# Nanobody mutations against the clostridial toxin RelE

This site on RelE, a toxin from Clostridia, posed a mixed chemical problem. An exposed strand and a patch of aromatic and aliphatic side chains lay beside an acidic helix, so a binder had to cover nonpolar surface while accommodating backbone groups and charges.

Target sequence: MRWTVKWFPEAVDNLENLDKSERKKVLKAALKLETDPLRYGKPLGEKLGLDLVGLRKINIQRYRLIYLPKEETVFVAVVAVGKREGLRVYKTAAKRIAEYRELTNNELKKLAGLLK

Starting nanobody (VHH): QVQLQESGGGLVQPGGSLRLSCAASGFTFSDSNMYWVRQAPEKGLEWVSTISAVNNIKYYKDSVKGRFTVSRDNAKNTLYLQMNSLKPEDAAQYYCAKQLIDGFFIDIYFMEGMYRGQGTQVTVSS

Computed backbone of the complex, before any changes:
Amino acid sequence: MRWTVKWFPEAVDNLENLDKSERKKVLKAALKLETDPLRYGKPLGEKLGLDLVGLRKINIQRYRLIYLPKEETVFVAVVAVGKREGLRVYKTAAKRIAEYRELTNNELKKLAGLLK
Amino acid sequence: QVQLQESGGGLVQPGGSLRLSCAASGFTFSDSNMYWVRQAPEKGLEWVSTISAVNNIKYYKDSVKGRFTVSRDNAKNTLYLQMNSLKPEDAAQYYCAKQLIDGFFIDIYFMEGMYRGQGTQVTVSS
């Protein structure tokens, strides 16, 4: 089964800010998510005092690629890419996923109000 | 048929300002997430900004935060990008864009397959 890999807009910015050689390594790792994203990376959970439940990571030398697999629709959302510098990339991913979940909740509430 | 037409580009000095406009037709503009992307010579398309259809939530690449402001006027089917404090690295062809299938997430392998106009050139030189 081939998974579709898509990116948070801000994760596209992360990728674009990498130098050419690091960008190629990150893209190569992201291609592997098309085949087995639930086996290839590692789950994050609620470790480090952050809510990272549902997120997984790939280690790419000094970089981390943080992603969310969505099994029901067979796609992967890349949430963040960043250097391993303490908890920075994990805090970034937690913030992005929290904002995304808030956005989707608001969209559902507005749709429910319109469908009365 | 989706049509997007950018305007407002030009030549400015570093620190200057430009306001880009994008006229949209052929789709329900108010229901679409809209994007600004840019392309410098010998580079691929680069994401700049997103404005969501729901609640007009605005997202920016880090290097333009605080300098660029995306907005939309759904009554006029028009997308805007206000660019302040322009830098030489902002020089590019700017496009407004819409994904073929609406969604928050970007398919980076098919970014050049987004609906977009002919673009408008922004040149920053002293």

Every structure and binding outcome described here was computed rather than measured. Numbering is sequential along each chain and follows no antibody scheme.

In the starting model, the binder's CDR3 loop lay along the target strand around Trp7, while its framework faced the helix carrying target Glu10, Asp13 and Glu16. Each variant carried one binder mutation and was compared with the baseline, the best design up to that point.

## 1. Isoleucine 106 to tryptophan

Mutating isoleucine 106 to tryptophan was predicted to destabilize the complex greatly. This CDR3 isoleucine had packed against target Pro9 and Val12 and formed a backbone-to-backbone hydrogen bond with Trp7. The variant could not be placed reliably, so crowding by the larger indole was only a plausible explanation.

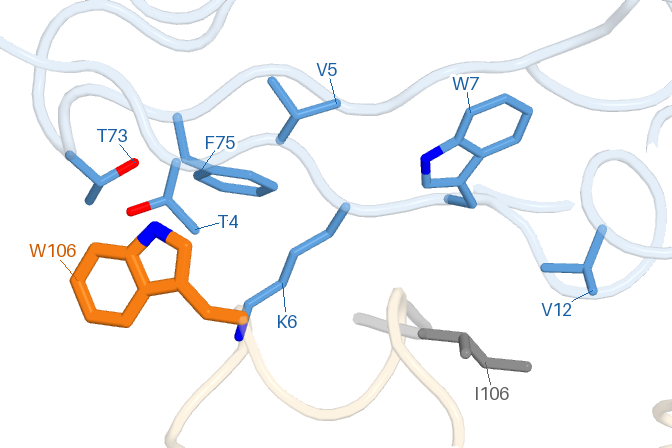
Isoleucine 106 (gray) to tryptophan (orange), overlaid on the baseline pose, with target residues including Trp7 and Val12 in blue. Here and below, any dashes link polar atoms that lie close in one sampled model; some don't hold up in repeat predictions, and the text doesn't count them.

## 2. Aspartate 107 to tyrosine

Changing aspartate 107 to tyrosine was expected to reduce affinity sharply. The CDR3 aspartate had rested against target Lys6. No dependable pose emerged, but exchanging a small acid for a neutral ring may have cost an attraction to the lysine.

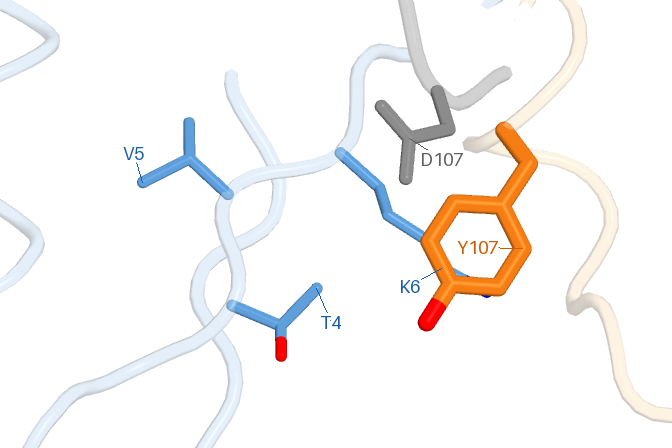
Aspartate 107 to tyrosine, overlaid on the baseline pose near target Thr4, Val5 and Lys6.

## 3. Isoleucine 106 to leucine

The isoleucine 106 to leucine variant was expected to be a weaker binder. Its pose was too uncertain to show whether packing against target Pro9 and Val12 survived. Because leucine matches isoleucine in size but branches differently, shape seemed to matter here.

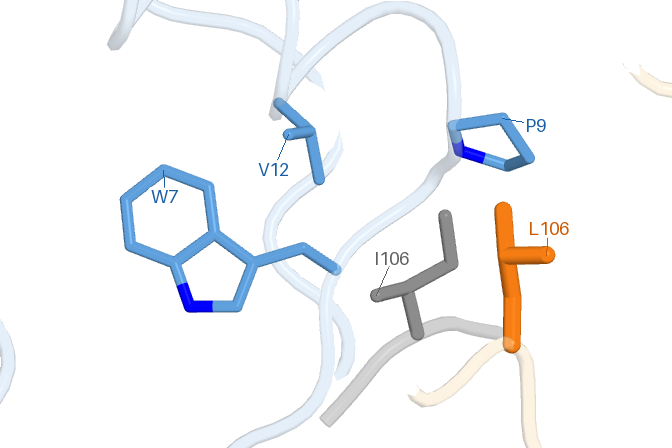
Isoleucine 106 to leucine, overlaid on the baseline pose near target Trp7, Pro9 and Val12.

## 4. Aspartate 107 to glutamine

Aspartate 107 to glutamine was predicted to be severely damaging. The contact with target Lys6 could not be assessed without a reliable pose. Glutamine and tyrosine are both neutral and larger than aspartate, so either charge or compactness could have been the missing property.

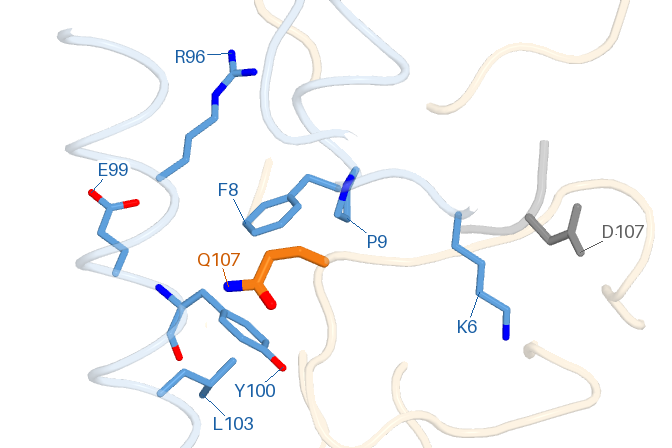
Aspartate 107 to glutamine, overlaid on the baseline pose with target residues including Lys6, Phe8 and Tyr100.

## 5. Phenylalanine 105 to isoleucine

A much weaker binder was expected from mutating phenylalanine 105 to isoleucine. The CDR3 ring had nestled among target Lys6, Trp7, Phe8, Phe75, Ala77 and Tyr100. The variant's placement was uncertain, but a smaller, branched side chain probably could not fill this partly aromatic pocket.

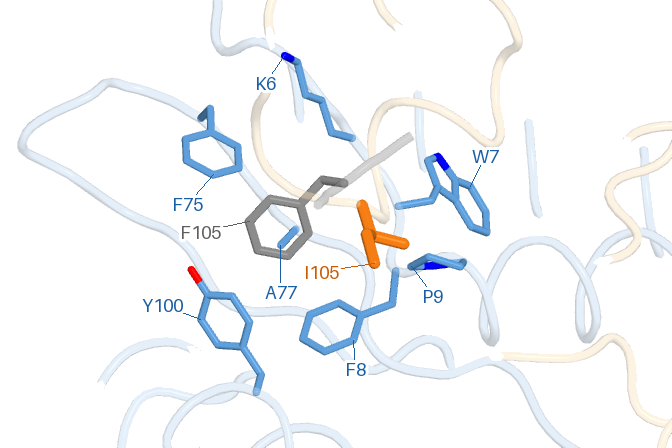
Phenylalanine 105 to isoleucine, overlaid on the baseline pose with target residues including Phe8, Phe75 and Tyr100.

## 6. Glycine 113 to asparagine

Mutating glycine 113 to asparagine was predicted to stabilize the complex greatly, and this variant became the baseline. Neither residue at this CDR3 position touched the target consistently, although binder Tyr59 gained packing against target Glu10. Replacing flexible glycine may have steadied the loop, but local contacts did not explain the gain.

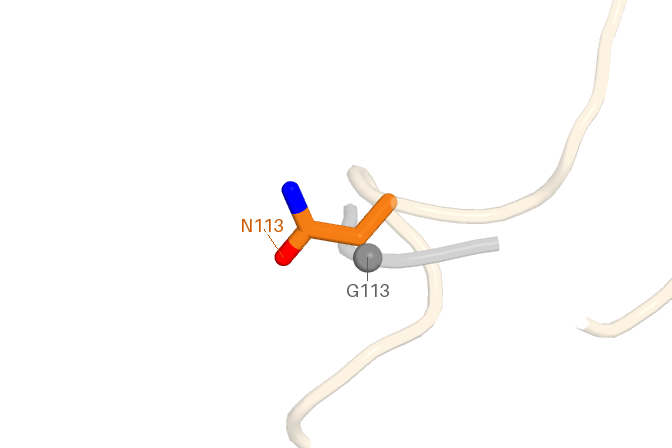
Glycine 113 to asparagine, with no target residue close enough to be drawn.

## 7. Glycine 103 to aspartate

Changing glycine 103 to aspartate was expected to enhance affinity, and the mutation was carried forward. The CDR3 glycine had made no lasting target contact, whereas the aspartate formed a salt bridge with target Lys6. This pairing of opposite charges likely supplied the benefit.

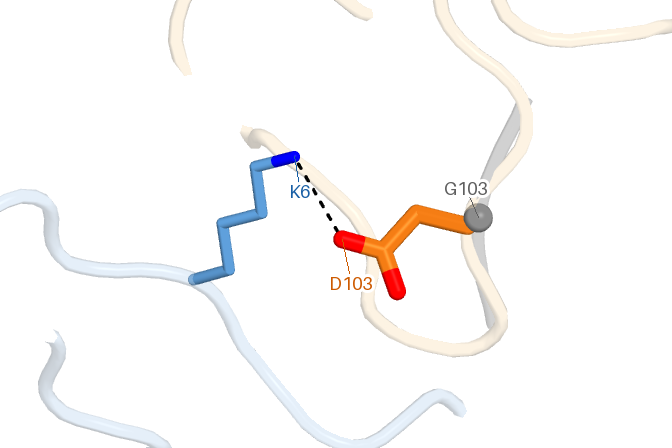
Glycine 103 to aspartate, beside target Lys6.

## 8. Tyrosine 59 to histidine

Tyrosine 59 to histidine, in CDR2, was predicted to be damaging. Histidine kept the tyrosine's packing against target Glu10 and added a hydrogen bond to it, while binder Asp103 gained packing against target Lys6. These additions did not explain the loss, though an exposed hydrogen bond often contributes little because it replaces one to water.

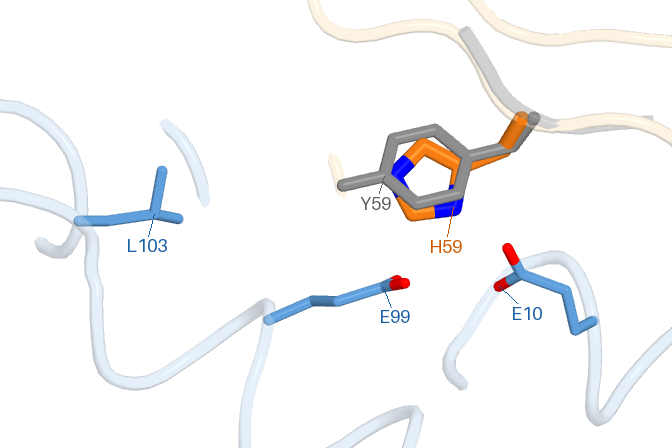
Tyrosine 59 to histidine, near target Glu10, Glu99 and Leu103.

## 9. Asparagine 55 to glycine

The asparagine 55 to glycine variant was expected to be a far weaker binder. This CDR2 position had no persistent target contact before or after, leaving the cause unclear. Glycine may have loosened the loop that held binder Val54 against target Glu107.

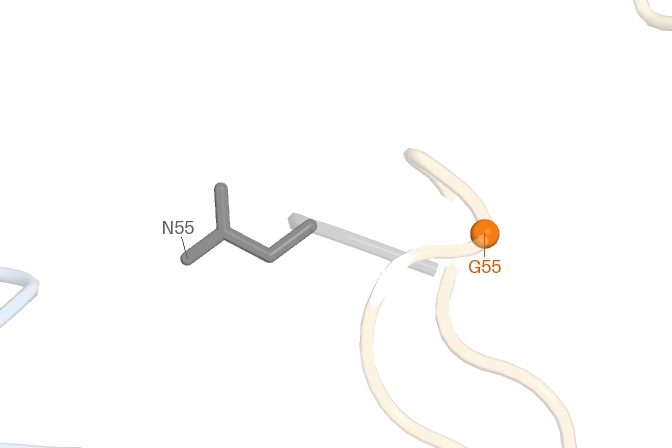
Asparagine 55 to glycine, with the baseline binder overlaid on the new pose and no target residue close enough to be drawn.

## 10. Isoleucine 106 to leucine

On the baseline containing Asp103 and Asn113, isoleucine 106 to leucine was predicted to destabilize the complex substantially. Leucine retained both the backbone hydrogen bond with target Trp7 and the packing against Pro9 and Val12, so the contacts offered no explanation. Isoleucine's branch at the beta carbon favors extended backbones and may have suited this strand pairing better than leucine or tryptophan did.

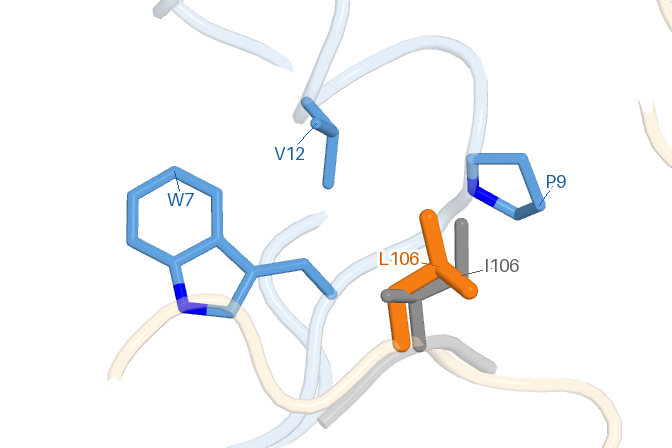
Isoleucine 106 to leucine, beside target Trp7, Pro9 and Val12.

## 11. Phenylalanine 104 to leucine

Mutating phenylalanine 104 to leucine was expected to reduce affinity greatly. In the baseline, this CDR3 ring lay against target Phe8 and Pro9, whereas leucine only grazed Pro9 and Leu103. Hydrophobicity apparently was not enough without the ring's reach and flat face.

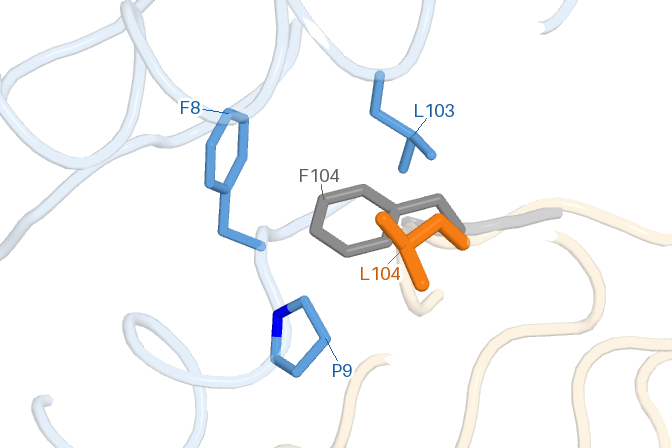
Phenylalanine 104 to leucine, near target Phe8, Pro9 and Leu103.

## 12. Phenylalanine 104 to tyrosine

Phenylalanine 104 to tyrosine was predicted to be highly damaging. The ring still met target Phe8 and Pro9 and also reached Tyr100, so no lost contact accounted for the result. The added hydroxyl may have been shielded from water without finding a hydrogen-bond partner.

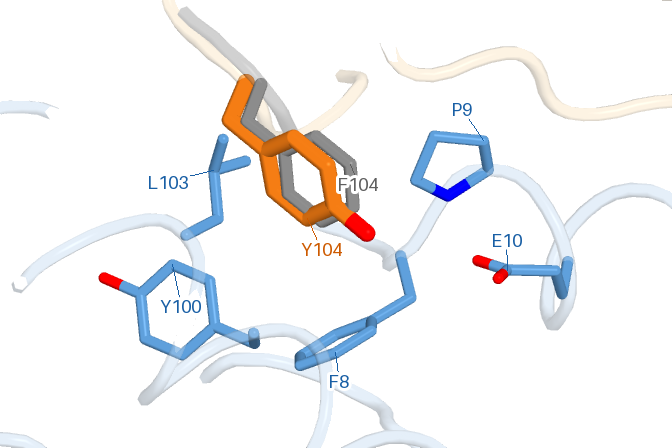
Phenylalanine 104 to tyrosine, with target residues including Phe8, Pro9 and Tyr100.

## 13. Aspartate 31 to phenylalanine

A weaker binder was expected from changing aspartate 31 to phenylalanine. Neither side chain at this CDR1 position engaged the target steadily, so the interface gave no clear reason. A nonpolar ring may have been a poor substitute for a well-hydrated acid.

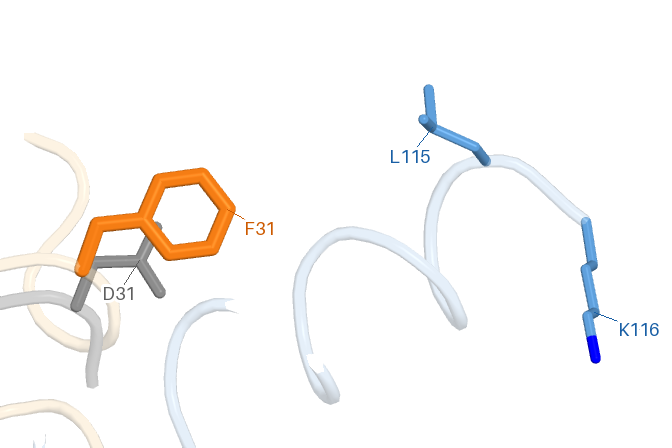
Aspartate 31 to phenylalanine, with target Leu115 and Lys116.

## 14. Tyrosine 59 to lysine

Tyrosine 59 to lysine was predicted to be tolerated, with little net change, and the baseline kept tyrosine. Lysine preserved packing against target Glu10 and formed salt bridges with Glu10 and Glu99. Elsewhere, binder Ile108 gained contact with target Val12 and Leu15, binder Tyr109 hydrogen-bonded to the backbone of target Leu27, and binder Phe105 lost contact with target Ala77. A full positive charge, which histidine usually lacks, may have just compensated for removing the tyrosine ring.

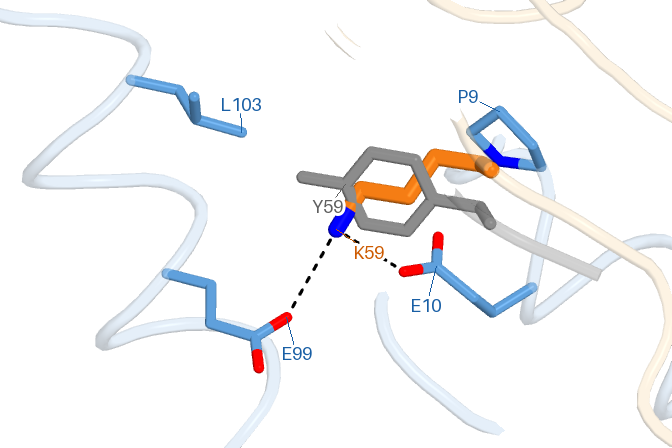
Tyrosine 59 to lysine, with target residues including Glu10 and Glu99.

## 15. Tyrosine 109 to arginine

Changing tyrosine 109 to arginine was predicted to be advantageous, and the mutation joined the baseline. The CDR3 tyrosine had leaned on target Leu31, while arginine found no consistent partner. Binder Met111 gained contact with target Val12, but the cause of the improvement remained uncertain. Longer-range attraction to acidic target residues was one possibility.

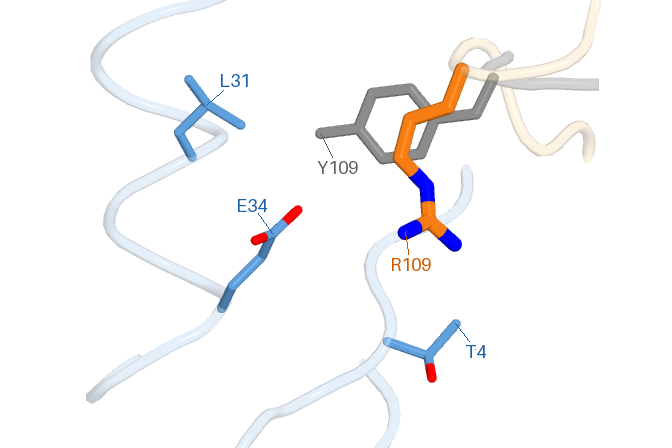
Tyrosine 109 to arginine, near target Thr4, Leu31 and Glu34.

## 16. Threonine 50 to tyrosine

Mutating threonine 50 to tyrosine was predicted to destabilize the complex severely. The CDR2 threonine had touched target Pro9, but tyrosine held no stable target contact. Binder Met111 also left target Val12, although binder Tyr59 gained a hydrogen bond to target Glu99. The bulky ring probably did not fit the space that threonine had occupied.

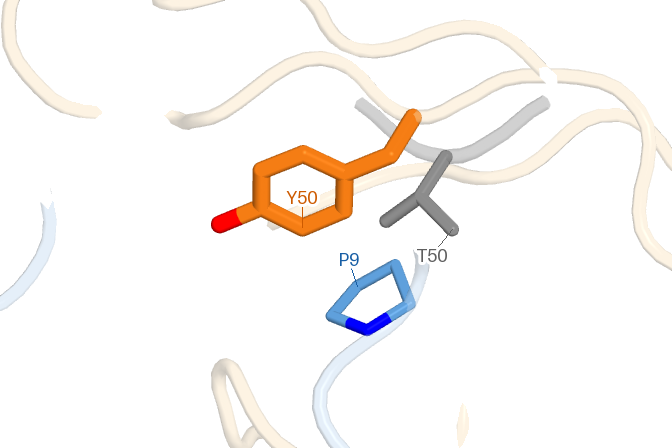
Threonine 50 to tyrosine, near target Pro9.

## 17. Isoleucine 108 to threonine

Isoleucine 108 to threonine, in CDR3, was expected to reduce affinity sharply. Packing against target Trp7 gave way to hydrogen bonds with Trp7 and the Val5 backbone. Binder Arg109 gained a salt bridge with target Glu34, but binder Lys65 lost one with target Glu10, and binder Thr50 and Asp107 lost their packing against target Pro9 and Lys6, respectively. The new polar bonds apparently could not repay the lost nonpolar contact and the wider rearrangement.

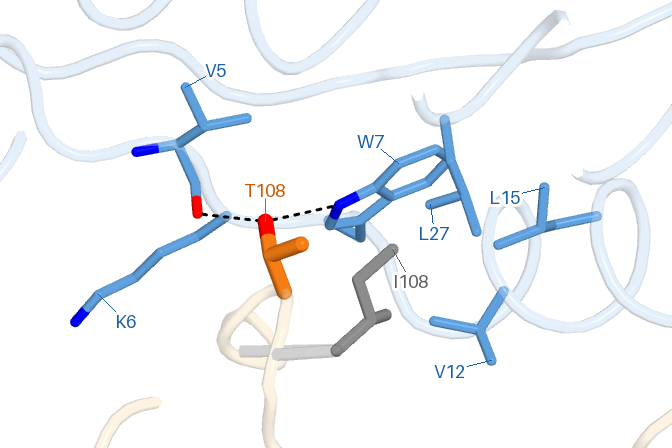
Isoleucine 108 to threonine, with target residues including Val5 and Trp7.

## 18. Isoleucine 108 to valine

Changing isoleucine 108 to valine was expected to leave affinity about the same, and isoleucine was retained. Valine still packed against target Trp7. Since valine resembles threonine in shape, nonpolar character seemed more important here than exact size. Binder Met111 lost its contact with target Val12, suggesting that this contact contributed little.

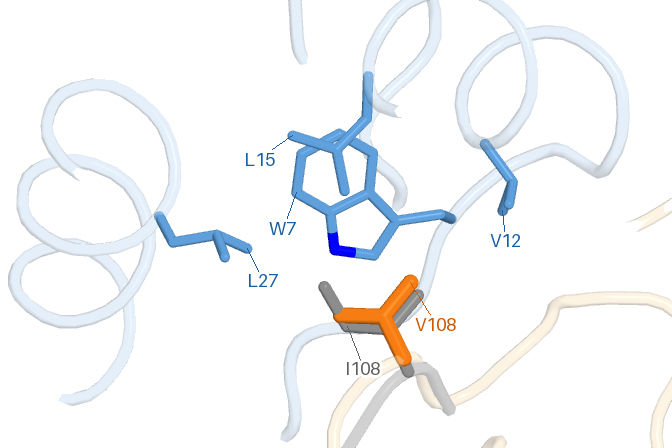
Isoleucine 108 to valine, near target Trp7, Val12, Leu15 and Leu27.

## The resulting design and the target's preferences

The best design combined glycine 103 to aspartate, tyrosine 109 to arginine and glycine 113 to asparagine. It was expected to be a much stronger binder than the starting nanobody, and its interface was modelled with confidence.

Final sequence: QVQLQESGGGLVQPGGSLRLSCAASGFTFSDSNMYWVRQAPEKGLEWVSTISAVNNIKYYKDSVKGRFTVSRDNAKNTLYLQMNSLKPEDAAQYYCAKQLIDDFFIDIRFMENMYRGQGTQVTVSS

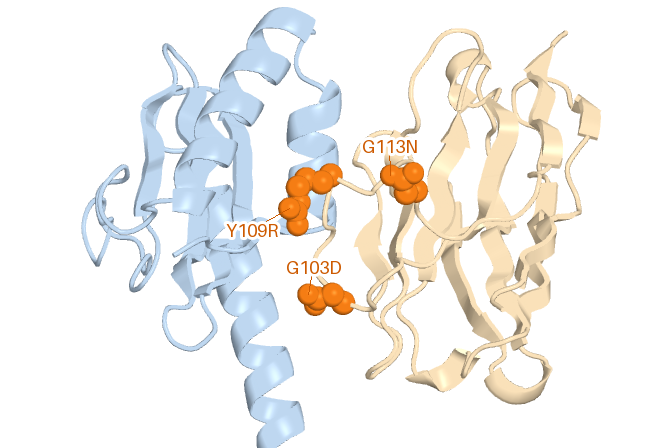
The final complex, with the target in pale blue, the binder in pale orange and the side chains that differ from the start as orange spheres.

The predictions favored a closely fitted, nonpolar CDR3 core. That meant an unsubstituted phenyl ring at binder position 104 against target Phe8 and Pro9, and phenylalanine at 105 in the pocket lined by target Phe75 and Tyr100. Isoleucine was preferred at 106, where the backbone paired with target Trp7, and either isoleucine or valine served at 108.

Around that core, they favored aspartates at binder positions 103 and 107 beside target Lys6, a compact threonine at 50 against target Pro9, and tyrosine or lysine at 59 facing target Glu10. Binder Asn55, Arg109 and Asn113 were preferred despite lacking steady target contacts. The binder's framework residues Trp47 and Lys61 engaged the acidic helix but were never varied.

The predictions disfavored added bulk at binder positions 50 and 106, altered branching at 106, aliphatic replacements at 104 and 105, hydroxyl groups at 104 and 108, larger neutral residues at 107, and glycine at 55, 103 or 113. Extra hydrogen bonds alone were no assurance of better predicted binding, particularly when they displaced nonpolar packing.